# Mutating a minibinder against arsenate reductase

The target is arsenate reductase from Bacteroidota.

Target sequence: MSKALHISIYHNNSCSKSRSALELLTKEQANVDIIPYLEHPLNKEELTRILQILQLKPLELIRTKEPLFQEKFASKLLSDEEWIDVLLLYPILMERPIVIKGNKGVIARPTERIYDILDQED

Starting binder: MTEKEIRKIILKLQKKYKVDGSDILSGDVDPGDIKDFVKMLYFAVKDGILTKEEAIEAFVDALNINVGVSKEEARKEFFEVLEEVIKEQ

Predicted starting complex, target first:
């Protein structure tokens, strides 16, 4: 059974690109599970799975230009596990939107990257 | 206006108006980010937080510094987008 229509989006409604991604998914008639990660922070298992799917190191998922990062973390040399702890503690630092279909995912920046995973075979 | 002053303004306004301005700070900007920023500045002026001159300067300098748009082009874009924002109110 294809998983093409069951999609999770890690969503920040204050972000224009996150809104655009959700609009695209709705137009494509995807069965969307909207995860408002700022209100319902991820646990370590979820974050680790996202990093594995995206094939990113934790620091690569962090918005390093965010003022919080610049203030508290820019001068620090942390391990991958410590960066994971930072993301768990400060969800605002996580890049968005993240769109996941099964075991494939993208950071939808630009929004059209969603098509990289939407039409592909599982 | 300096990058530090722009950052301080954006942080203040995004907290008040619940609009994420961080893509303006990073320079990873699309038309929706521009419209959100102009809308945030529009309400900041109406609420007395910024003068009209401060809002224009913040927009122009932010796009110039963070995106690389000329100040002349940024100023033109500010007023074009502002007209759109006002019509939607």
């Amino acid at each position: 059974m294809s998983k093409a229509l069951h999609i999770s989006i890690y969503h920040n409604n204050s972000c224009s690109k996150s809104r655009s991604a959700l609009e695209l998914l709705t137009k494509e008639q995807a069965n969307v599970d909207i995860i408002p990660y700022l209100e319902h922070p991820l646990n370590k298992e979820e974050l680790t799975r996202i990093l594995q799917i995206l094939q990113l190191k934790p620091l690569e998922l962090i918005r390093t230009k965010e003022p919080l990062f610049q203030e508290k973390f820019a001068s620090k040399l942390l391990s991958d596990e410590e960066w994971i702890d930072v993301l768990l503690l400060y969800p605002i630092l996580m890049e968005r939107p993240i769109v996941i279909k099964g075991n494939k995912g993208v950071i939808a920046r630009p929004t059209e990257r969603i098509y990289d995973i939407l039409d592909q075979e599982d | 206006m300096t990058e530090k002053e722009i950052r301080k303004i954006i942080l203040k306004l995004q907290k008040k108006y619940k609009v994420d301005g961080s893509d303006i700070l990073s320079g990873d900007v699309d038309p929706g980010d521009i419209k959100d920023f102009v809308k945030m500045l529009y309400f900041a002026v109406k609420d007395g937080i910024l003068t009209k001159e401060e809002a224009i300067e913040a927009f122009v300098d932010a796009l110039n510094i963070n995106v690389g748009v000329s100040k002349e082009e940024a100023r033109k874009e500010f007023f074009e987008v502002l007209e759109e924002v006002i019509k939607e109110q």

All structures and outcomes here are computed predictions, untested by experiment.

## Trial 1: S26Y

Binder S26, in helix 2, rests against target K65. With S26Y in place, the binder is predicted to underperform the reference (the best design so far, here the starting binder). The model cannot place the mutant reliably; tyrosine may be too bulky here.

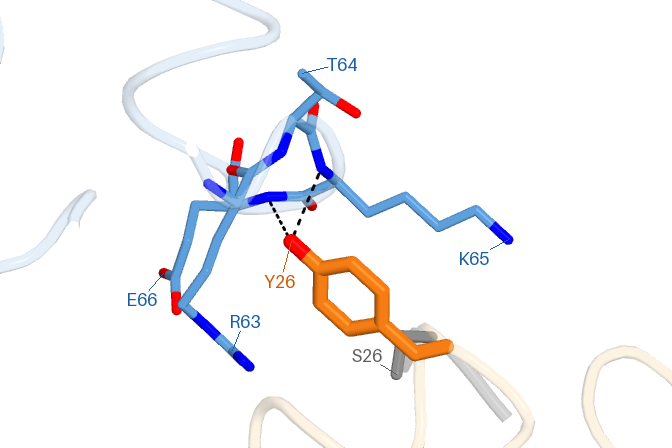
S26Y by target K65 and E66, with the old side chain gray, the new one orange and target residues blue. Each close-up shows one of several predicted models, with close polar atoms joined by dashes; the discussion ignores those that don't recur across predictions.

## Trial 2: R7H, K18Y, D36N

Binder R7 (helix 1) lies against target P67, the loop backbone at K18 hydrogen-bonds to target S14, and D36 (helix 3) forms a salt bridge with target R19. When these mutations are modeled, the complex is destabilized. H7 and Y18 only graze the target, while N36 hydrogen-bonds to the target's S14 backbone. Losing the charge pair may contribute, but so may the other changes.

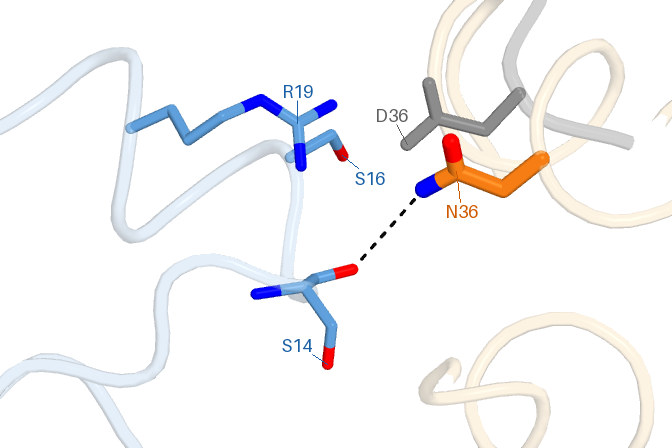
D36N with target S14, S16 and R19.

## Trial 3: S26Y, E57K, V67L

Binder S26 touches target K65, while E57 and V67, in helix 4, make no lasting contact. The predicted effect is to weaken binding. Y26 lies against target K65 and hydrogen-bonds to its backbone, and helix 4's new residues stay uninvolved. Target R63 switches from binder D20 to D23, and binder S22 and L25 lose target R96 and P67, respectively. Accommodating tyrosine may disturb its neighbors.

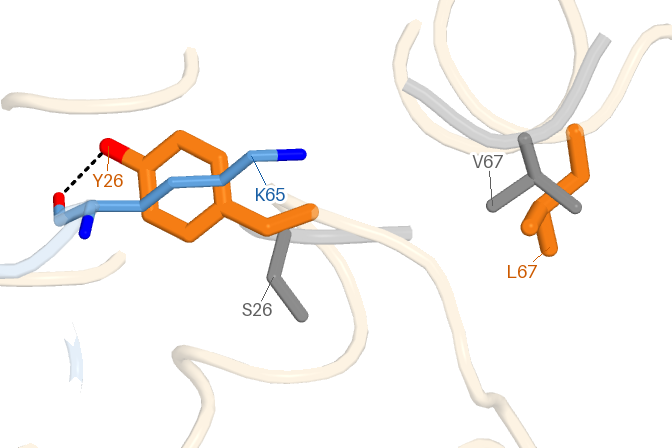
S26Y and V67L with target K65.

## Trial 4: R7Y, S26N, V29A

Binder R7 and S26 meet target P67 and K65, respectively, and loop residue V29 brushes target K17. With these mutations, the binder is expected to fall short of the reference. No dependable bound arrangement emerges, so contacts cannot show which is responsible.

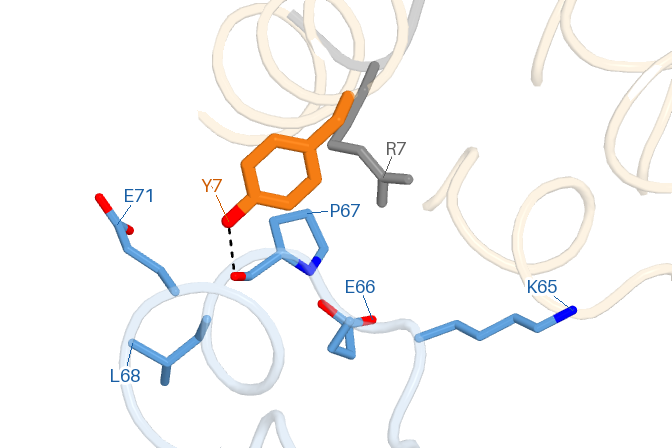
R7Y with target K65, E66 and P67.

## Trial 5: L11M

Binder L11, in helix 1, has no steady partner on the target. When L11M is modeled, the complex is about as stable as before, and the reference stands. M11 reaches target P67, but this nonpolar contact apparently adds too little to matter.

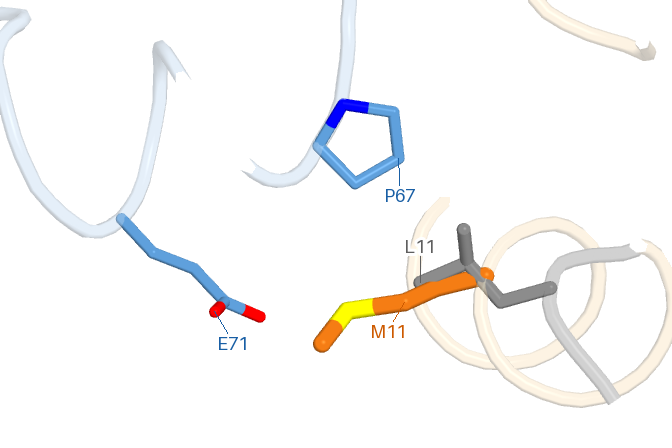
L11M with target P67 and E71.

## Trial 6: D20A, D30P, D33L

Binder loop residue D20 hydrogen-bonds to target N12 and S14 and forms salt bridges with target R63 and R96. Binder D30 (loop) touches target K17, which also pairs with binder D33 (helix 3). What these mutations do to predicted binding is weaken it greatly. The binder's placement becomes uncertain, plausibly because acids that complement a positive patch are gone.

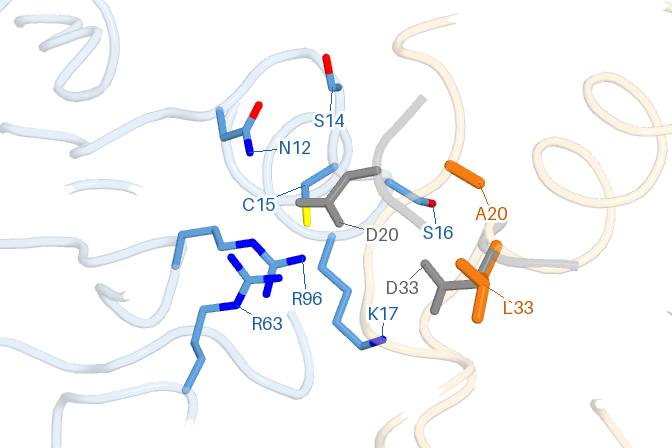
D20A and D33L laid onto the reference pose, with target K17, R63 and R96.

## Trial 7: L11V, D20Y, D23E

Binder L11 makes no lasting contact, D20 pairs with target R63 and R96, and D23 (helix 2) pairs with target K17, R96 and R109. With these mutations in place, the binder is predicted to trail the reference badly. It has no trustworthy pose. Tyrosine removes a charge and glutamate moves one outward, either of which could upset the salt bridges.

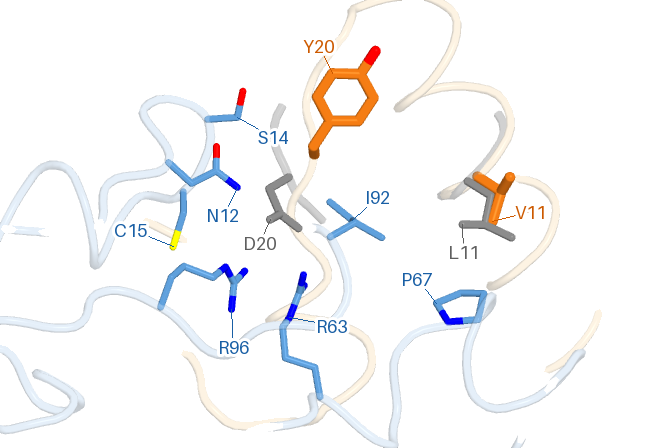
D20Y and L11V laid onto the reference pose, with target R63, P67 and R96.

## Trial 8: S26E

Binder S26 offers target K65 a small, neutral neighbor. When S26E is modeled, the complex loses stability. E26 still touches that lysine but forms no salt bridge, and it sits near target E95. Repulsion between the acids probably outweighs a new backbone hydrogen bond from binder D33 to target S16.

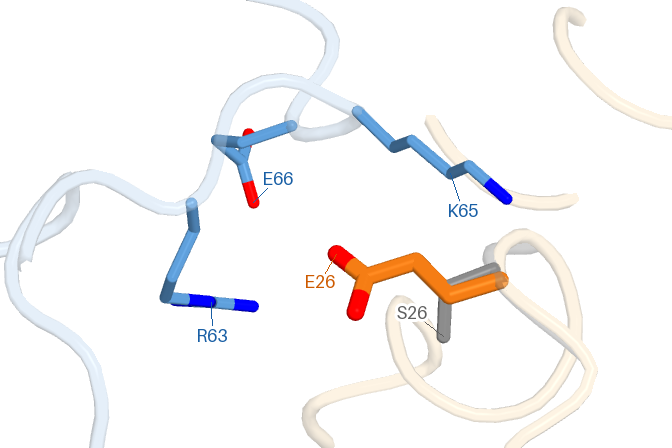
S26E with target R63, K65 and E66.

## Trial 9: V19Q, D30Y, G32S

Binder V19 (loop) and G32 (helix 3) skim target S14 and S16, respectively, while D30 lies against target K17. The computed effect is much weaker binding. The model settles on no clear pose. Lost negative charge or crowding by larger side chains could be responsible.

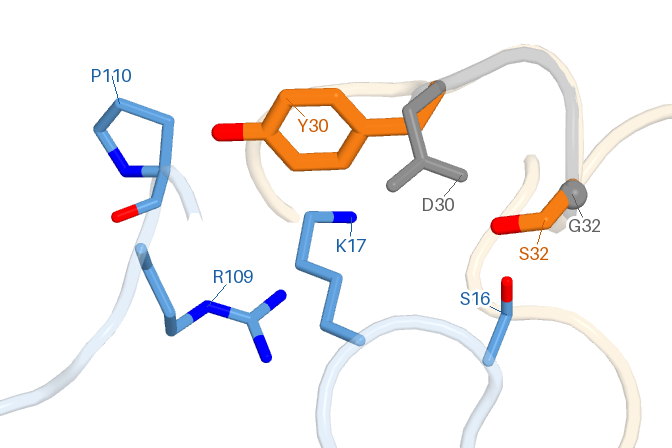
D30Y and G32S laid onto the reference pose, with target S16, K17 and R109.

## Trial 10: L11W, D20W, D23E

Binder L11 lacks a steady partner, while D20 and D23 together engage target K17, R63, R96 and R109. With these mutations, the binder is predicted to underperform the reference. Its contacts are too uncertain to read, though disruption of the charge pairs is again a reasonable guess.

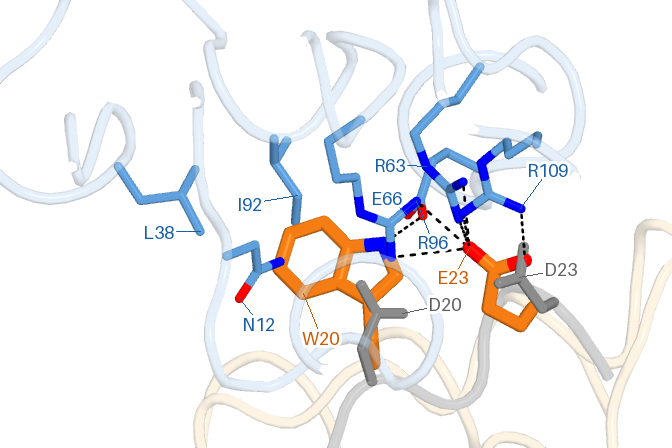
D20W and D23E with target R63, R96 and R109.

## Trial 11: L11Y, K15E, S26N

Binder L11 and K15, in helix 1, make no lasting contact, and S26 touches target K65. When these mutations are modeled, the complex is stabilized, and this design becomes the reference. Y11 lies against target P67, which binder L25 releases. N26 keeps the contact with target K65, and E15 finds no partner. Aromatic rings sit well on proline, and E15 may suit the site's positive charge from a distance, but the contributions cannot be separated.

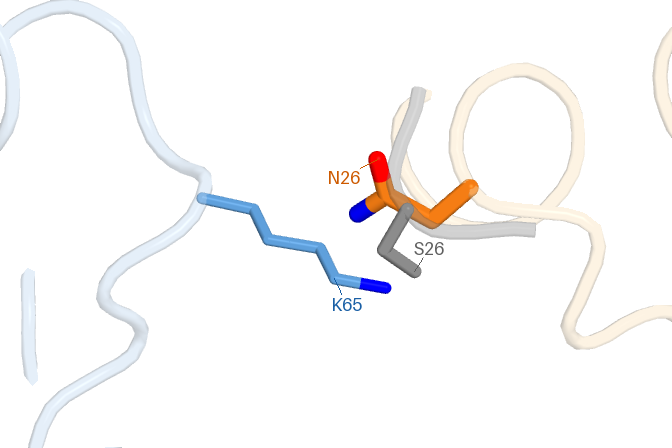
S26N with target K65.

## Trial 12: Q14R

Binder Q14, in helix 1, has no persistent contact with the target. What Q14R does to predicted binding is strengthen it, and the mutation joins the reference. R14 forms a salt bridge with target E66, the likely source of the gain, since arginine adds both reach and positive charge. Elsewhere, binder D28 gains a salt bridge with target K17, S22 loses its hydrogen bond to target R96, and D20 now lies near the like-charged target E66.

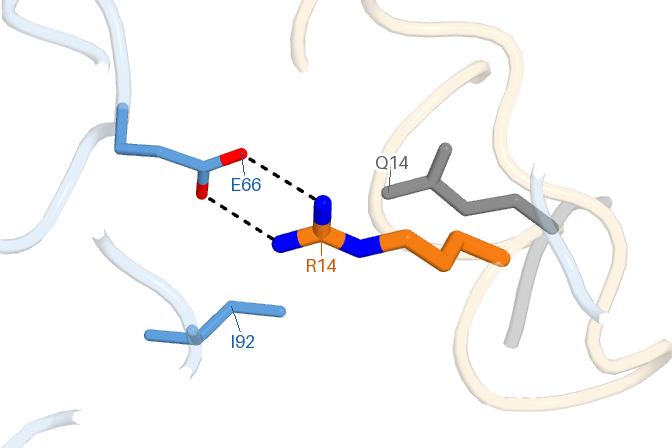
Q14R with target E66 and I92.

## Trial 13: D20V, D33L, D36A

Binder D20, D33 and D36 pair with target R96, K17 and R19, respectively. With these mutations in place, the binder is expected to fall far below the reference. No reliable complex emerges, probably because nonpolar side chains cannot replace those salt bridges.

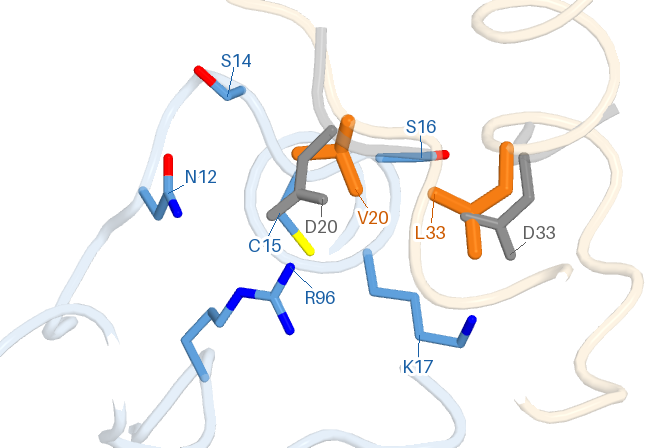
D20V and D33L laid onto the reference pose, with target S14, K17 and R96.

## Trial 14: R7Y, K12E, V29A

In the reference, binder R7 hydrogen-bonds to the target's K65 backbone, K12 (helix 1) has no steady partner, and V29 grazes target K17. When these mutations are modeled, the complex is destabilized. Y7 keeps the hydrogen bond and meets target P67, while E12 and A29 make no lasting contact. Target K17 gains a salt bridge with binder D30 but loses its hydrogen bond to the binder's D28 backbone. V29A, also present in trial 4, may loosen this loop, though its effect is not isolated.

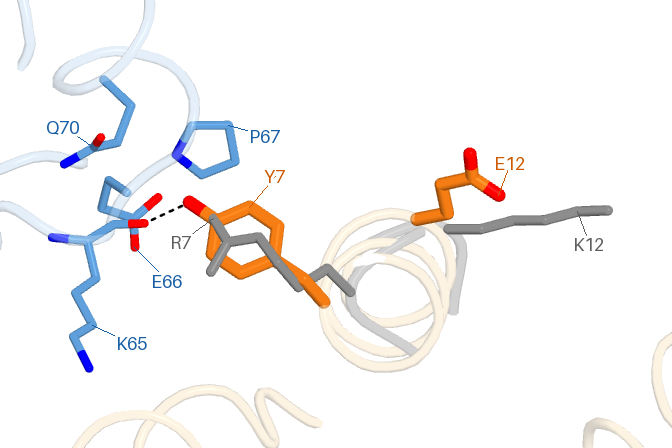
R7Y and K12E with target K65 and P67.

## Trial 15: Y11F, D20N, D36G

Binder Y11 rests on target P67, D20 engages target S14 and R96, and D36 pairs with target R19. The predicted effect is to weaken binding sharply. The mutant's position is unresolved. Asparagine keeps roughly aspartate's shape, which points toward lost charge, although glycine could also destabilize helix 3 and the tyrosine hydroxyl might matter.

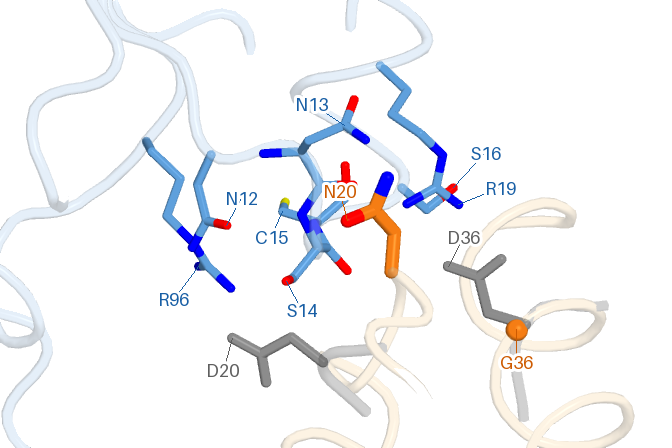
D20N and D36G laid onto the reference pose, with target S14, R19 and R96.

## Trial 16: K4E, R7Y, G21P

Binder K4 (helix 1) and G21 (loop) have no steady partners, while R7 hydrogen-bonds to the target's K65 backbone. With these mutations in place, the binder is predicted to outperform the reference, and all are kept. Y7 retains the hydrogen bond and adds contact with target P67, and binder D30 gains a hydrogen bond to target S16. Y7 makes the same contacts in trial 14, so they alone do not explain the gain. E4 and P21 remain without partners, but proline may stiffen the loop beside D20, and E4 may improve the charge match.

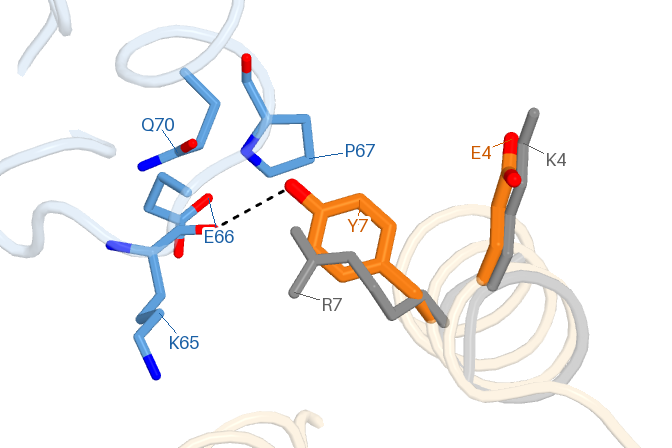
R7Y and K4E with target K65 and P67.

## The resulting design

The trial 16 design is the best overall, predicted to bind far better than the starting binder. It carries K4E, R7Y, L11Y, Q14R, K15E, G21P and S26N.

Final sequence: MTEEEIYKIIYKLREKYKVDPSDILNGDVDPGDIKDFVKMLYFAVKDGILTKEEAIEAFVDALNINVGVSKEEARKEFFEVLEEVIKEQ

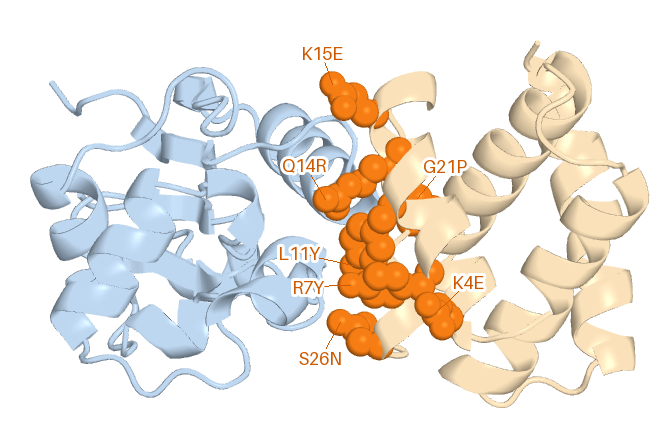
The final complex, with the target pale blue, the binder pale orange and side chains that differ from the start as orange spheres.

## What the predictions favor

The predictions favor an acidic binder surface facing the target's lysine and arginines. Binder D20 pairs with target R96, D23 with target K17, R63 and R109, D28 with target R109, D33 with target K17, and D36 with target R19. Hydrogen bonds support these pairs: the binder's K18 and D20 backbones hold target S14, S22 holds target R63, and D30 and D33 hold target S16.

On binder helix 1, they favor arginine at 14, opposite target E66, the only gain traced to a single mutation. Tyrosines at 7 and 11 against target P67, proline at 21 and glutamates at 4 and 15 are supported only in combination.

Binder position 26 appears to suit a compact, neutral, polar residue such as serine or asparagine, so avoid tyrosine and glutamate there. Above all, the predictions argue against stripping out the aspartates. Every design that replaces binder D20 fares worse, usually much worse, although each also carries other mutations.